Designing a minibinder against a DUF2247 domain-containing protein

How can a small helical protein cover a surface where oily side chains lie beside serines, glutamines and acidic groups? Burying hydrocarbon is generally favourable, but a polar group that loses its water needs a new partner. This site on a DUF2247 domain-containing protein from Pseudomonadaceae poses that problem for a 64-residue minibinder.

Target sequence: MNEYFPELAKRNLVDWPTLAIGLNNGWINKDAVSEHAFKLLSAGQQDSDIAVLAGSDALSDDEVVALLATLCKKEGIDLQEKQLHALKKWRLAMLSDLQHSSFANEDKIERLQELYAEFGYPDDMAACSIYAQNDVDPVDALHKVVAALEQCFVSDTCK

Starting binder: SNLTIEERSKLVAKEKGVEVSDDNLKFAVKKFGEEGNKMTDEEFEQVFLTLIKGFTEFDEARRQ

Modelled complex:
Amino acid sequence: MNEYFPELAKRNLVDWPTLAIGLNNGWINKDAVSEHAFKLLSAGQQDSDIAVLAGSDALSDDEVVALLATLCKKEGIDLQEKQLHALKKWRLAMLSDLQHSSFANEDKIERLQELYAEFGYPDDMAACSIYAQNDVDPVDALHKVVAALEQCFVSDTCK
Amino acid sequence: SNLTIEERSKLVAKEKGVEVSDDNLKFAVKKFGEEGNKMTDEEFEQVFLTLIKGFTEFDEARRQ
């Protein structure tokens, strides 16, 4: 269930909009939200809503979603404005997971085509298509897309 | 220290005069897990009191 979440966590890309979008799309469950919330408390955060999320075993899914929205609001974050940015983070997570997988190249290429379609054929993945008119191996194109996405988040130039 | 996470939690609650329901104590103790053993007494106290405050306020809000 939470197979992509570690790719975001290790890059320090987890925030409330990203968790909200991931939960809504079924890419994480409440355990990932609880784990992140407890990590913040352990680092010295004292927010009561974060404390409640850390105990999300006692919460319904609707209650978790409502608390995530409240935390976005407290930070002055418009979730609607952050949706595309959060989806870009999740795309990086899934592409990174595929890149690191032990699948044979043929299976990676097949999964890569599925991800290309799932994210609506983003322009930066055009070379990943098996129908691209070039000699580039789709897996090599995958590596370049992951590197570019990582760089834009590191330099805070992702939109 | 020979104190379990539960014993440490009860001690903090007693020392700070905080009323904690059995359910909320159980939730807090479960959340600490083994990570609680790595915390200083100051860190543990801070996290515990924050958790209990949040759980208590949330329980009260549900009853409203």
């Amino acid at each position: 269930m939470n197979e992509y979440f570690p790719e975001l966590a290790k890059r320090n890309l987890v925030d409330w909009p990203t968790l909200a979008i991931g939960l809504n799309n079924g890419w994480i469950n409440k355990d990932a939200v609880s784990e992140h919330a407890f990590k913040l408390l352990s680092a010295g955060q004292q927010d009561s809503d974060i404390a409640v999320l850390a105990g999300s075993d006692a919460l319904s899914d609707d209650e978790v979603v409502a608390l995530l929205a409240t935390l976005c609001k407290k930070e002055g974050i418009d979730l609607q404005e952050k949706q595309l940015h959060a989806l870009k983070k999740w795309r990086l997570a899934m592409l990174s997971d595929l890149q690191h997988s032990s699948f044979a190249n043929e299976d990676k290429i097949e999964r890569l085509q599925e991800l290309y379609a799932e994210f609506g054929y983003p322009d930066d993945m055009a070379a990943c298509s098996i129908y691209a008119q070039n000699d580039v191996d789709p897996v090599d194109a995958l590596h370049k897309v992951v590197a570019a996405l990582e760089q834009c988040f590191v330099s805070d130039t992702c939109k | 220290s020979n104190l379990t996470i539960e014993e440490r939690s009860k001690l903090v609650a007693k020392e700070k005069g905080v009323e904690v329901s059995d359910d909320n104590l159980k939730f807090a103790v479960k959340k600490f897990g083994e990570e609680g053993n790595k915390m200083t007494d100051e860190e543990f106290e801070q996290v515990f009191l924050t958790l209990i405050k949040g759980f208590t306020e949330f329980d009260e809000a549900r009853r409203q």

Every structure and every effect on binding described here comes from computation, not experiment. Each mutant is made from, and compared with, the current lead, which at first is the starting binder. Target residues are marked as such, and all others belong to the binder.

1. Q: Does V47->A leave the binder's predicted affinity intact? A: No, it drops sharply. V47, in helix 4, rests against target F38 and L41. Alanine only grazes target L41, and loop residue M39 also loses contact with target F38. Removing two methyl groups probably leaves this hydrophobic patch underfilled. The starting binder remains the lead.

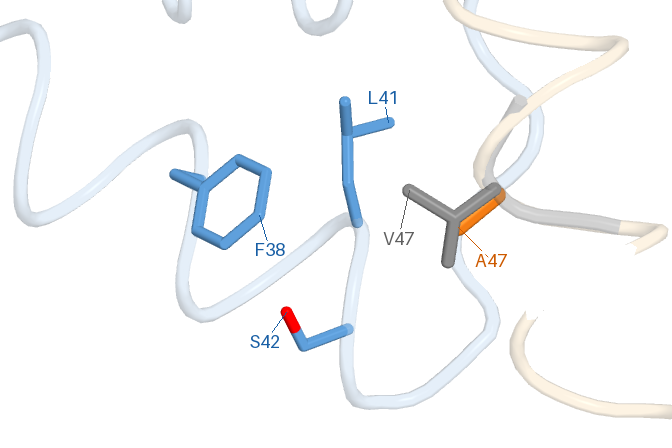
V47->A, with the old side chain in gray, the new one in orange and target F38, L41 and S42 in blue. Dashes in these pictures mark polar contacts in a single prediction; the description keeps to bonds found in a majority of the models.

2. Q: Could you say whether K31->T, F32->L and F58->K together are favourable for binding? A: Yes, they are predicted to be highly favourable, and this mutant becomes the current lead. In helix 2, T31 gives up lysine's hydrogen bonds to target S34 and the target A54 backbone, but still touches target F38 and A54 and adds target G55. L32 keeps the contact with target F38, and K30 now lies against target D57. In helix 4, K58 keeps target V52, loses target L59 and forms a salt bridge with target E63. A closer fit or better charge pairing could contribute, but this mutant cannot separate them.

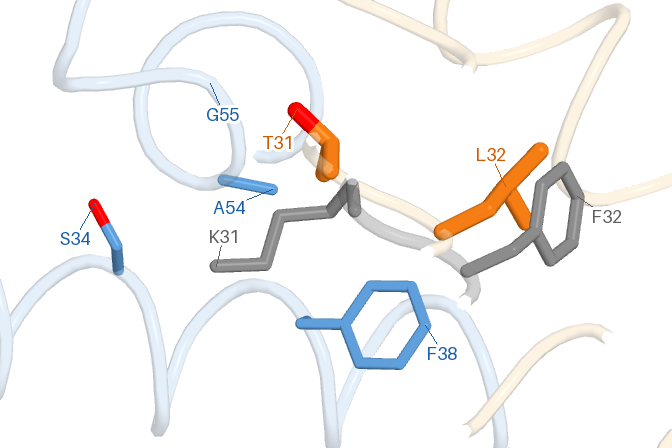
K31->T and F32->L beside target S34, F38, A54 and G55.

3. Q: True or false: I5->V makes the binder weaker. A: False; predicted binding barely shifts, and the edit is not kept. Neither side chain at this helix 1 position makes lasting contact with the target. T31 loses its contact with target G55 at no evident cost.

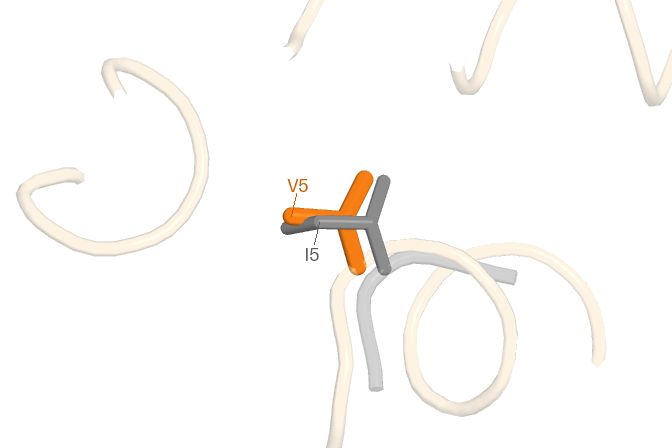
I5->V, with no target residue near enough to be drawn.

4. Q: Is F27->L predicted to strengthen or weaken binding? A: It is predicted to strengthen it, and this mutant becomes the current lead. F27, in helix 2, touches target A58, whereas leucine reaches both target G55 and A58, while T31 lets go of target G55. Glycine and alanine leave the target backbone exposed, and a branched aliphatic side chain may fit that surface better than a rigid ring.

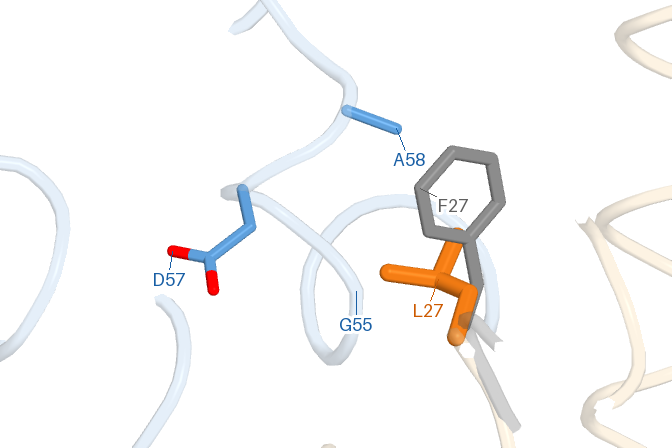
F27->L beside target G55, D57 and A58.

5. Q: Estimate whether combining L32->F, Q46->T and K58->L improves, impairs or maintains binding. A: It is predicted to maintain binding, so the lead is unchanged. Position 32 still meets target F38, and binder position 46 still meets target Q46. L58 keeps target V52 and trades the salt bridge for contact with target L59. M39 gains target S42 while L27 loses target A58. These exchanges may be individually small or may cancel.

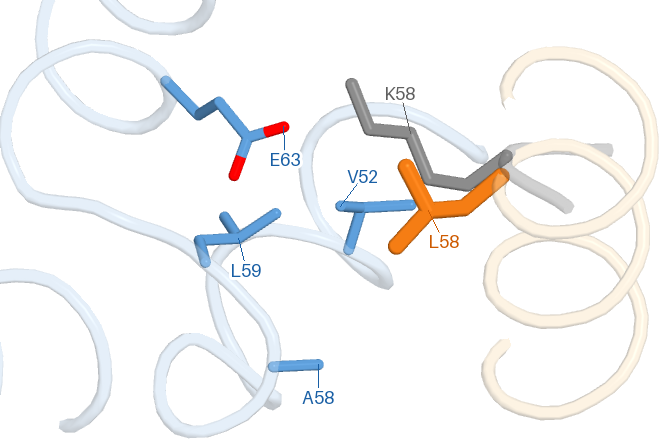
K58->L beside target V52, A58, L59 and E63.

6. Q: Does T50->H leave affinity intact? A: No, predicted affinity drops, and T50 stays. Both residues at this helix 4 position lie against Q46 in a target loop, but with histidine present, V47 loses contact with target L41. The bulkier ring may prop the helix away from the neighbouring hydrophobic patch.

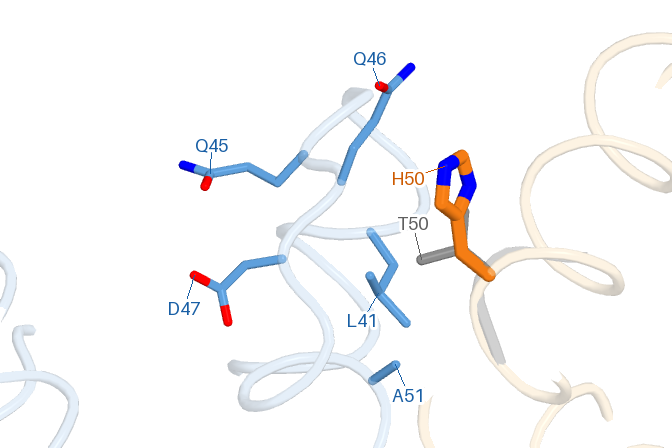
T50->H beside target L41, Q45, Q46, D47 and A51.

7. Q: Could you say whether L51->N, F55->L and R62->E make a favourable combination? A: No, it is predicted to be very unfavourable and is dropped. In the current lead, L51 covers target L41 and A51, and F55 covers target V52 and G55. R62 forms a salt bridge with target E63 and a hydrogen bond to the target A58 backbone. The mutant cannot be placed reliably, so its contacts are unknown. Lost hydrophobic surface and repulsion from target E63 are both plausible causes.

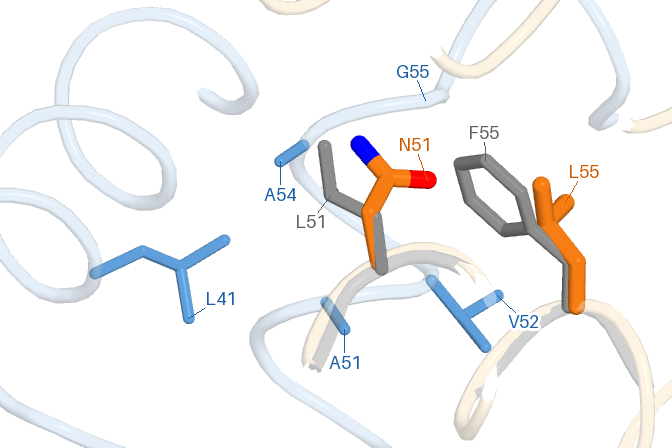
L51->N and F55->L, laid onto the lead's pose, beside target L41, A51, V52, A54 and G55.

8. Q: True or false: T31->R, L51->K and R62->L together make the binder weaker. A: True, it is predicted to be much weaker, and the lead stands. The binder adopts a different pose. Position 31 leaves target F38 and A54, position 51 leaves target L41 and A51, and both new cations pair with target D57. K51 also meets target G55, with a hydrogen bond between their backbones, while L62 has no stable partner. The new salt bridges apparently cannot replace what is lost.

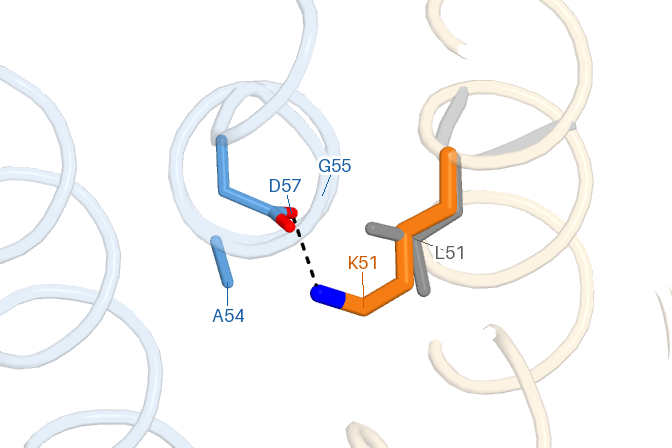
L51->K, with the old binder laid onto the new pose, beside target A54, G55 and D57.

9. Q: Is F55->D predicted to strengthen or weaken binding? A: It is predicted to weaken it, so F55 stays. The helix 4 ring lies across target V52 and G55, whereas aspartate only brushes target V52. R62 also loses its hydrogen bond to the target A58 backbone. A short, charged side chain is probably poor cover for this nonpolar surface.

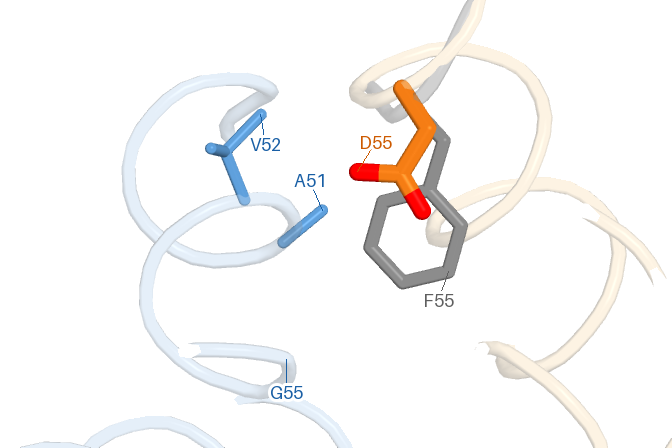
F55->D beside target A51, V52 and G55.

10. Q: Estimate whether K58->L alone improves, impairs or maintains binding. A: It is expected to maintain binding, and the lead keeps K58. Leucine retains target V52 and gains target L59, while the salt bridge to target E63 and the contact of L27 with target A58 disappear. The salt bridge therefore seems dispensable.

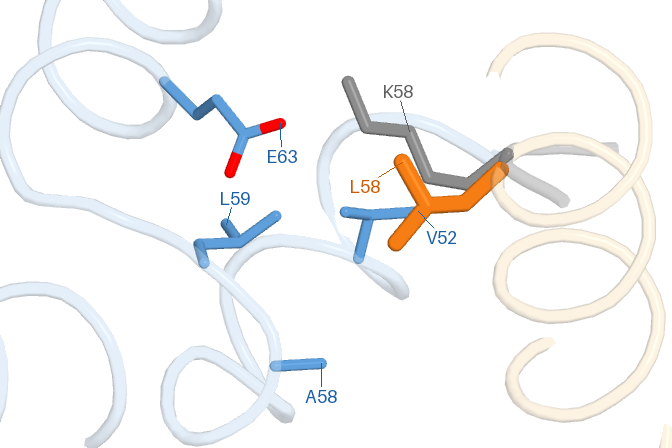
K58->L beside target V52, A58, L59 and E63.

11. Q: Do K30->H, L51->Y and E57->T leave affinity intact? A: No, computed affinity falls steeply, and none is kept. The edits replace the lysine paired with target D57, the leucine seated on target L41 and A51, and the glutamate hydrogen-bonded to target S48. No trustworthy pose emerges. Tyrosine may be too large for the leucine's place, but the other edits could share the blame.

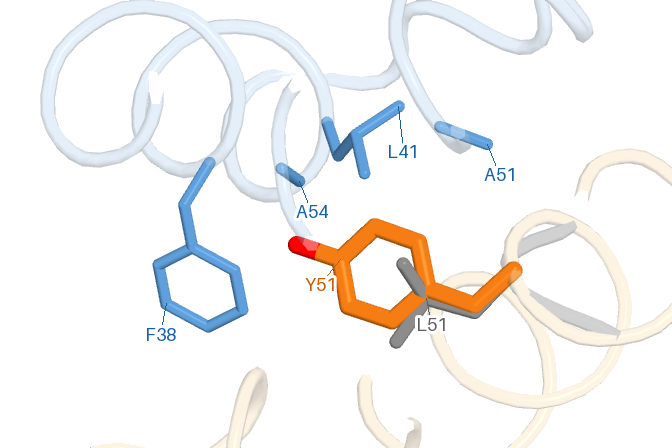
L51->Y, laid onto the lead's pose, beside target F38, L41, A51 and A54.

12. Q: Would you call T56->D a favourable change for binding? A: It is predicted to be neutral and is not carried forward. Although position 56 belongs to helix 4, neither residue there engages the target consistently. That probably explains why aspartate is tolerated here but costly at neighbouring position 55.

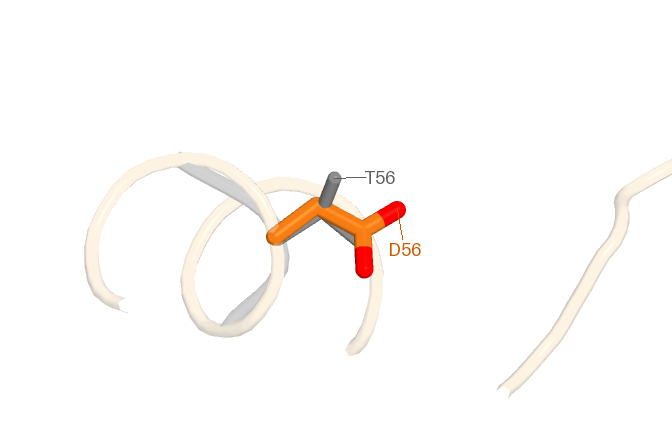
T56->D, with no target residue near enough to be drawn.

13. Q: True or false: E35->S makes the binder weaker. A: False; modelled binding hardly moves, and the lead keeps E35. Glutamate and serine at this helix 3 position both touch target F38, so neither the charge nor the longer side chain appears necessary.

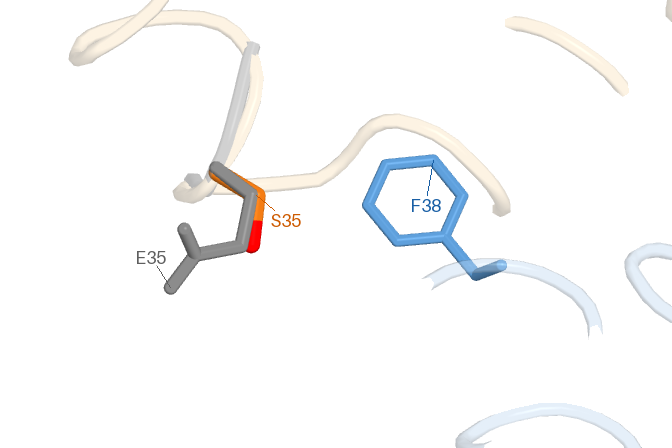
E35->S beside target F38.

14. Q: Is the mutant with K30->R, V47->Y and R62->K predicted to bind more strongly or more weakly? A: It is predicted to bind far more weakly and is set aside. Its placement is too uncertain to assign contacts. Positions 30 and 62, which pair with target D57 and E63 in the current lead, keep their charge but change shape. Tyrosine may crowd the spot where V47 meets target L41, although that edit is not tested alone.

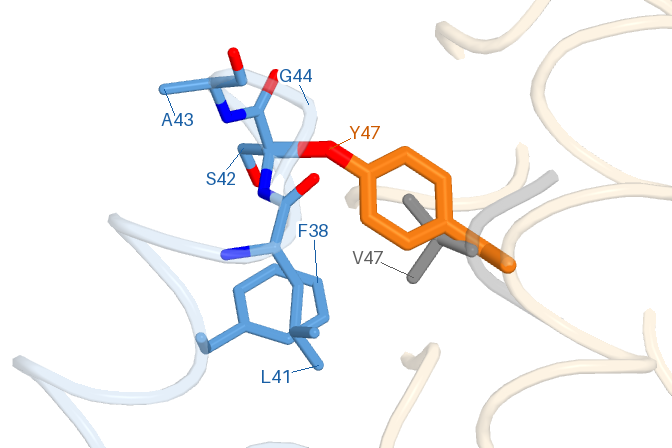
V47->Y beside target F38, L41, S42, A43 and G44.

15. Q: Estimate whether combining L11->K, L32->F and K58->A improves, impairs or maintains binding. A: It is predicted to maintain binding, leaving the lead as it is. Position 11, in helix 1, has no regular target partner, and F32 meets target F38 as leucine does. Binder A58 loses the salt bridge but still reaches target V52. M39 gains target S42, while R62 loses its hydrogen bond to the target backbone. Positions 32 and 58 again look tolerant.

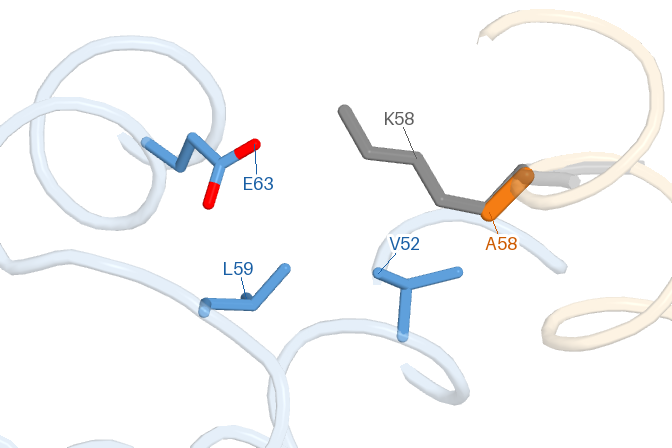
K58->A beside target V52, L59 and E63.

16. Q: Does V47->K leave affinity intact? A: No, predicted affinity drops greatly, and V47 stays. Lysine touches target S42 instead of target L41. L51 also loses target L41, and R62 loses its hydrogen bond to the target A58 backbone. Taken with the alanine mutant, this suggests that position 47 needs a nonpolar side chain of about valine's size.

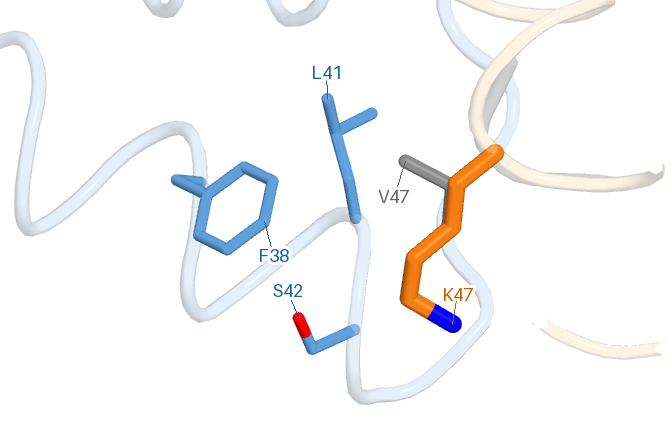
V47->K beside target F38, L41 and S42.

17. Q: Could you say whether K58->F is favourable for binding? A: It is predicted to be neither favourable nor harmful, so K58 stays. The restored ring lies against target V52, L59 and E63, with no salt bridge. Since restoring F32 also makes little apparent difference in mutants 5 and 15, K31->T may account for the gain in mutant 2, but no mutant isolates it.

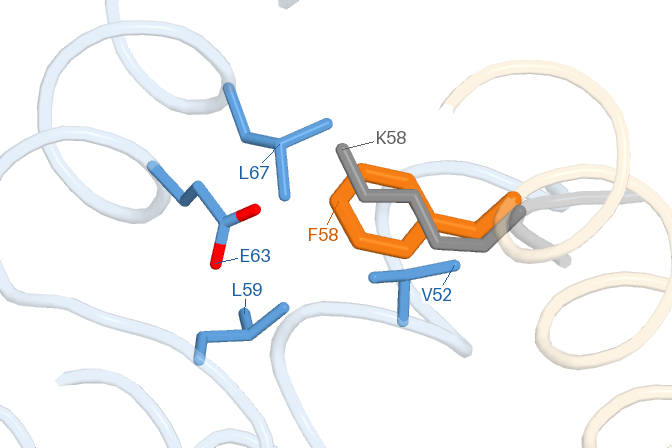
K58->F beside target V52, L59, E63 and L67.

18. Q: True or false: L32->W, L51->Y and F55->Y together make the binder weaker. A: True, predicted binding is far weaker, and the edits are discarded. In the current lead, L32 meets target F38, L51 meets target L41 and A51, and F55 meets target V52 and G55. All three grow and gain a polar group, and no dependable pose results. Overcrowding is plausible, but cannot be pinned on one edit.

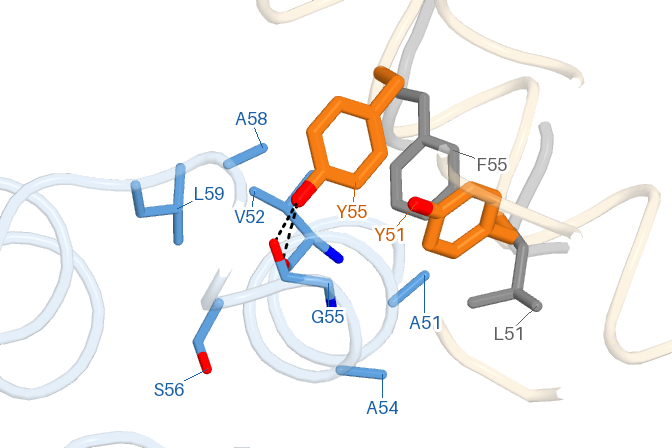
F55->Y and L51->Y beside target A51, V52, A54, G55, S56, A58 and L59.

19. Q: Are M39->T, Q46->N and E57->N together predicted to strengthen or weaken binding? A: They are predicted to weaken it, and the lead stands. T39 no longer reaches target F38, binder N46 falls short of target Q46, and T31 also loses target F38. N57 preserves the hydrogen bond to target S48. The lost contacts point towards the shorter side chains at 39 and 46, though the three effects are not separated.

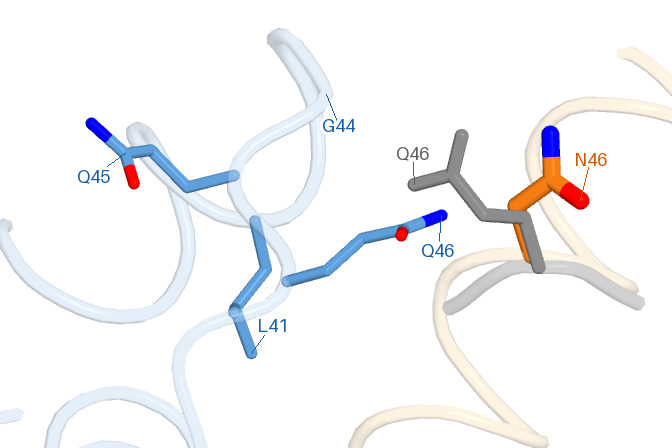
Binder Q46->N beside target L41, G44, Q45 and Q46.

The best design overall is mutant 4, which carries F27->L, K31->T, F32->L and F58->K. It is predicted to bind far better than the starting binder, and its interface is modelled with confidence.

Final binder: SNLTIEERSKLVAKEKGVEVSDDNLKLAVKTLGEEGNKMTDEEFEQVFLTLIKGFTEKDEARRQ

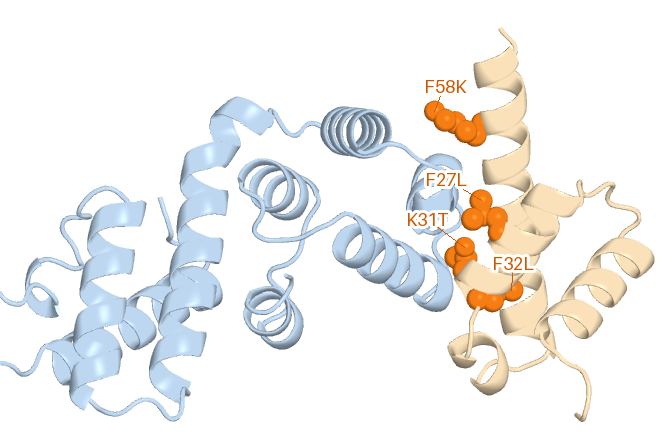
The whole final complex, with the target in pale blue, the binder in pale orange and the side chains that differ from the start as orange spheres.

What does this target want from a binder? The predictions favour a hydrophobic stripe along helix 4, with V47 on target L41, L51 on target L41 and A51, and F55 over target V52 and G55. Single edits support valine at 47 and phenylalanine at 55, whereas the case for L51 rests on combined edits. On helix 2, they favour leucine over phenylalanine at 27 and, less certainly, a compact threonine at 31 against target F38 and A54.

Around this core, the favoured designs pair K30 with target D57 and R62 with target E63. They also keep E57 hydrogen-bonded to target S48 and M39 against target F38, though none of these four is tested alone. Position 58 accepts lysine, leucine, phenylalanine or alanine, all of which reach target V52. Positions 5, 11, 32, 35 and 56 also tolerate the alternatives tried.

The predictions disfavour shrinking position 47, putting charge in the hydrophobic stripe and replacing T50 with histidine. Combinations that put tyrosine at 47 or 51, or shorten both 39 and 46, fare poorly too. They favour getting the nonpolar fit right first and keeping charged partners at its edges.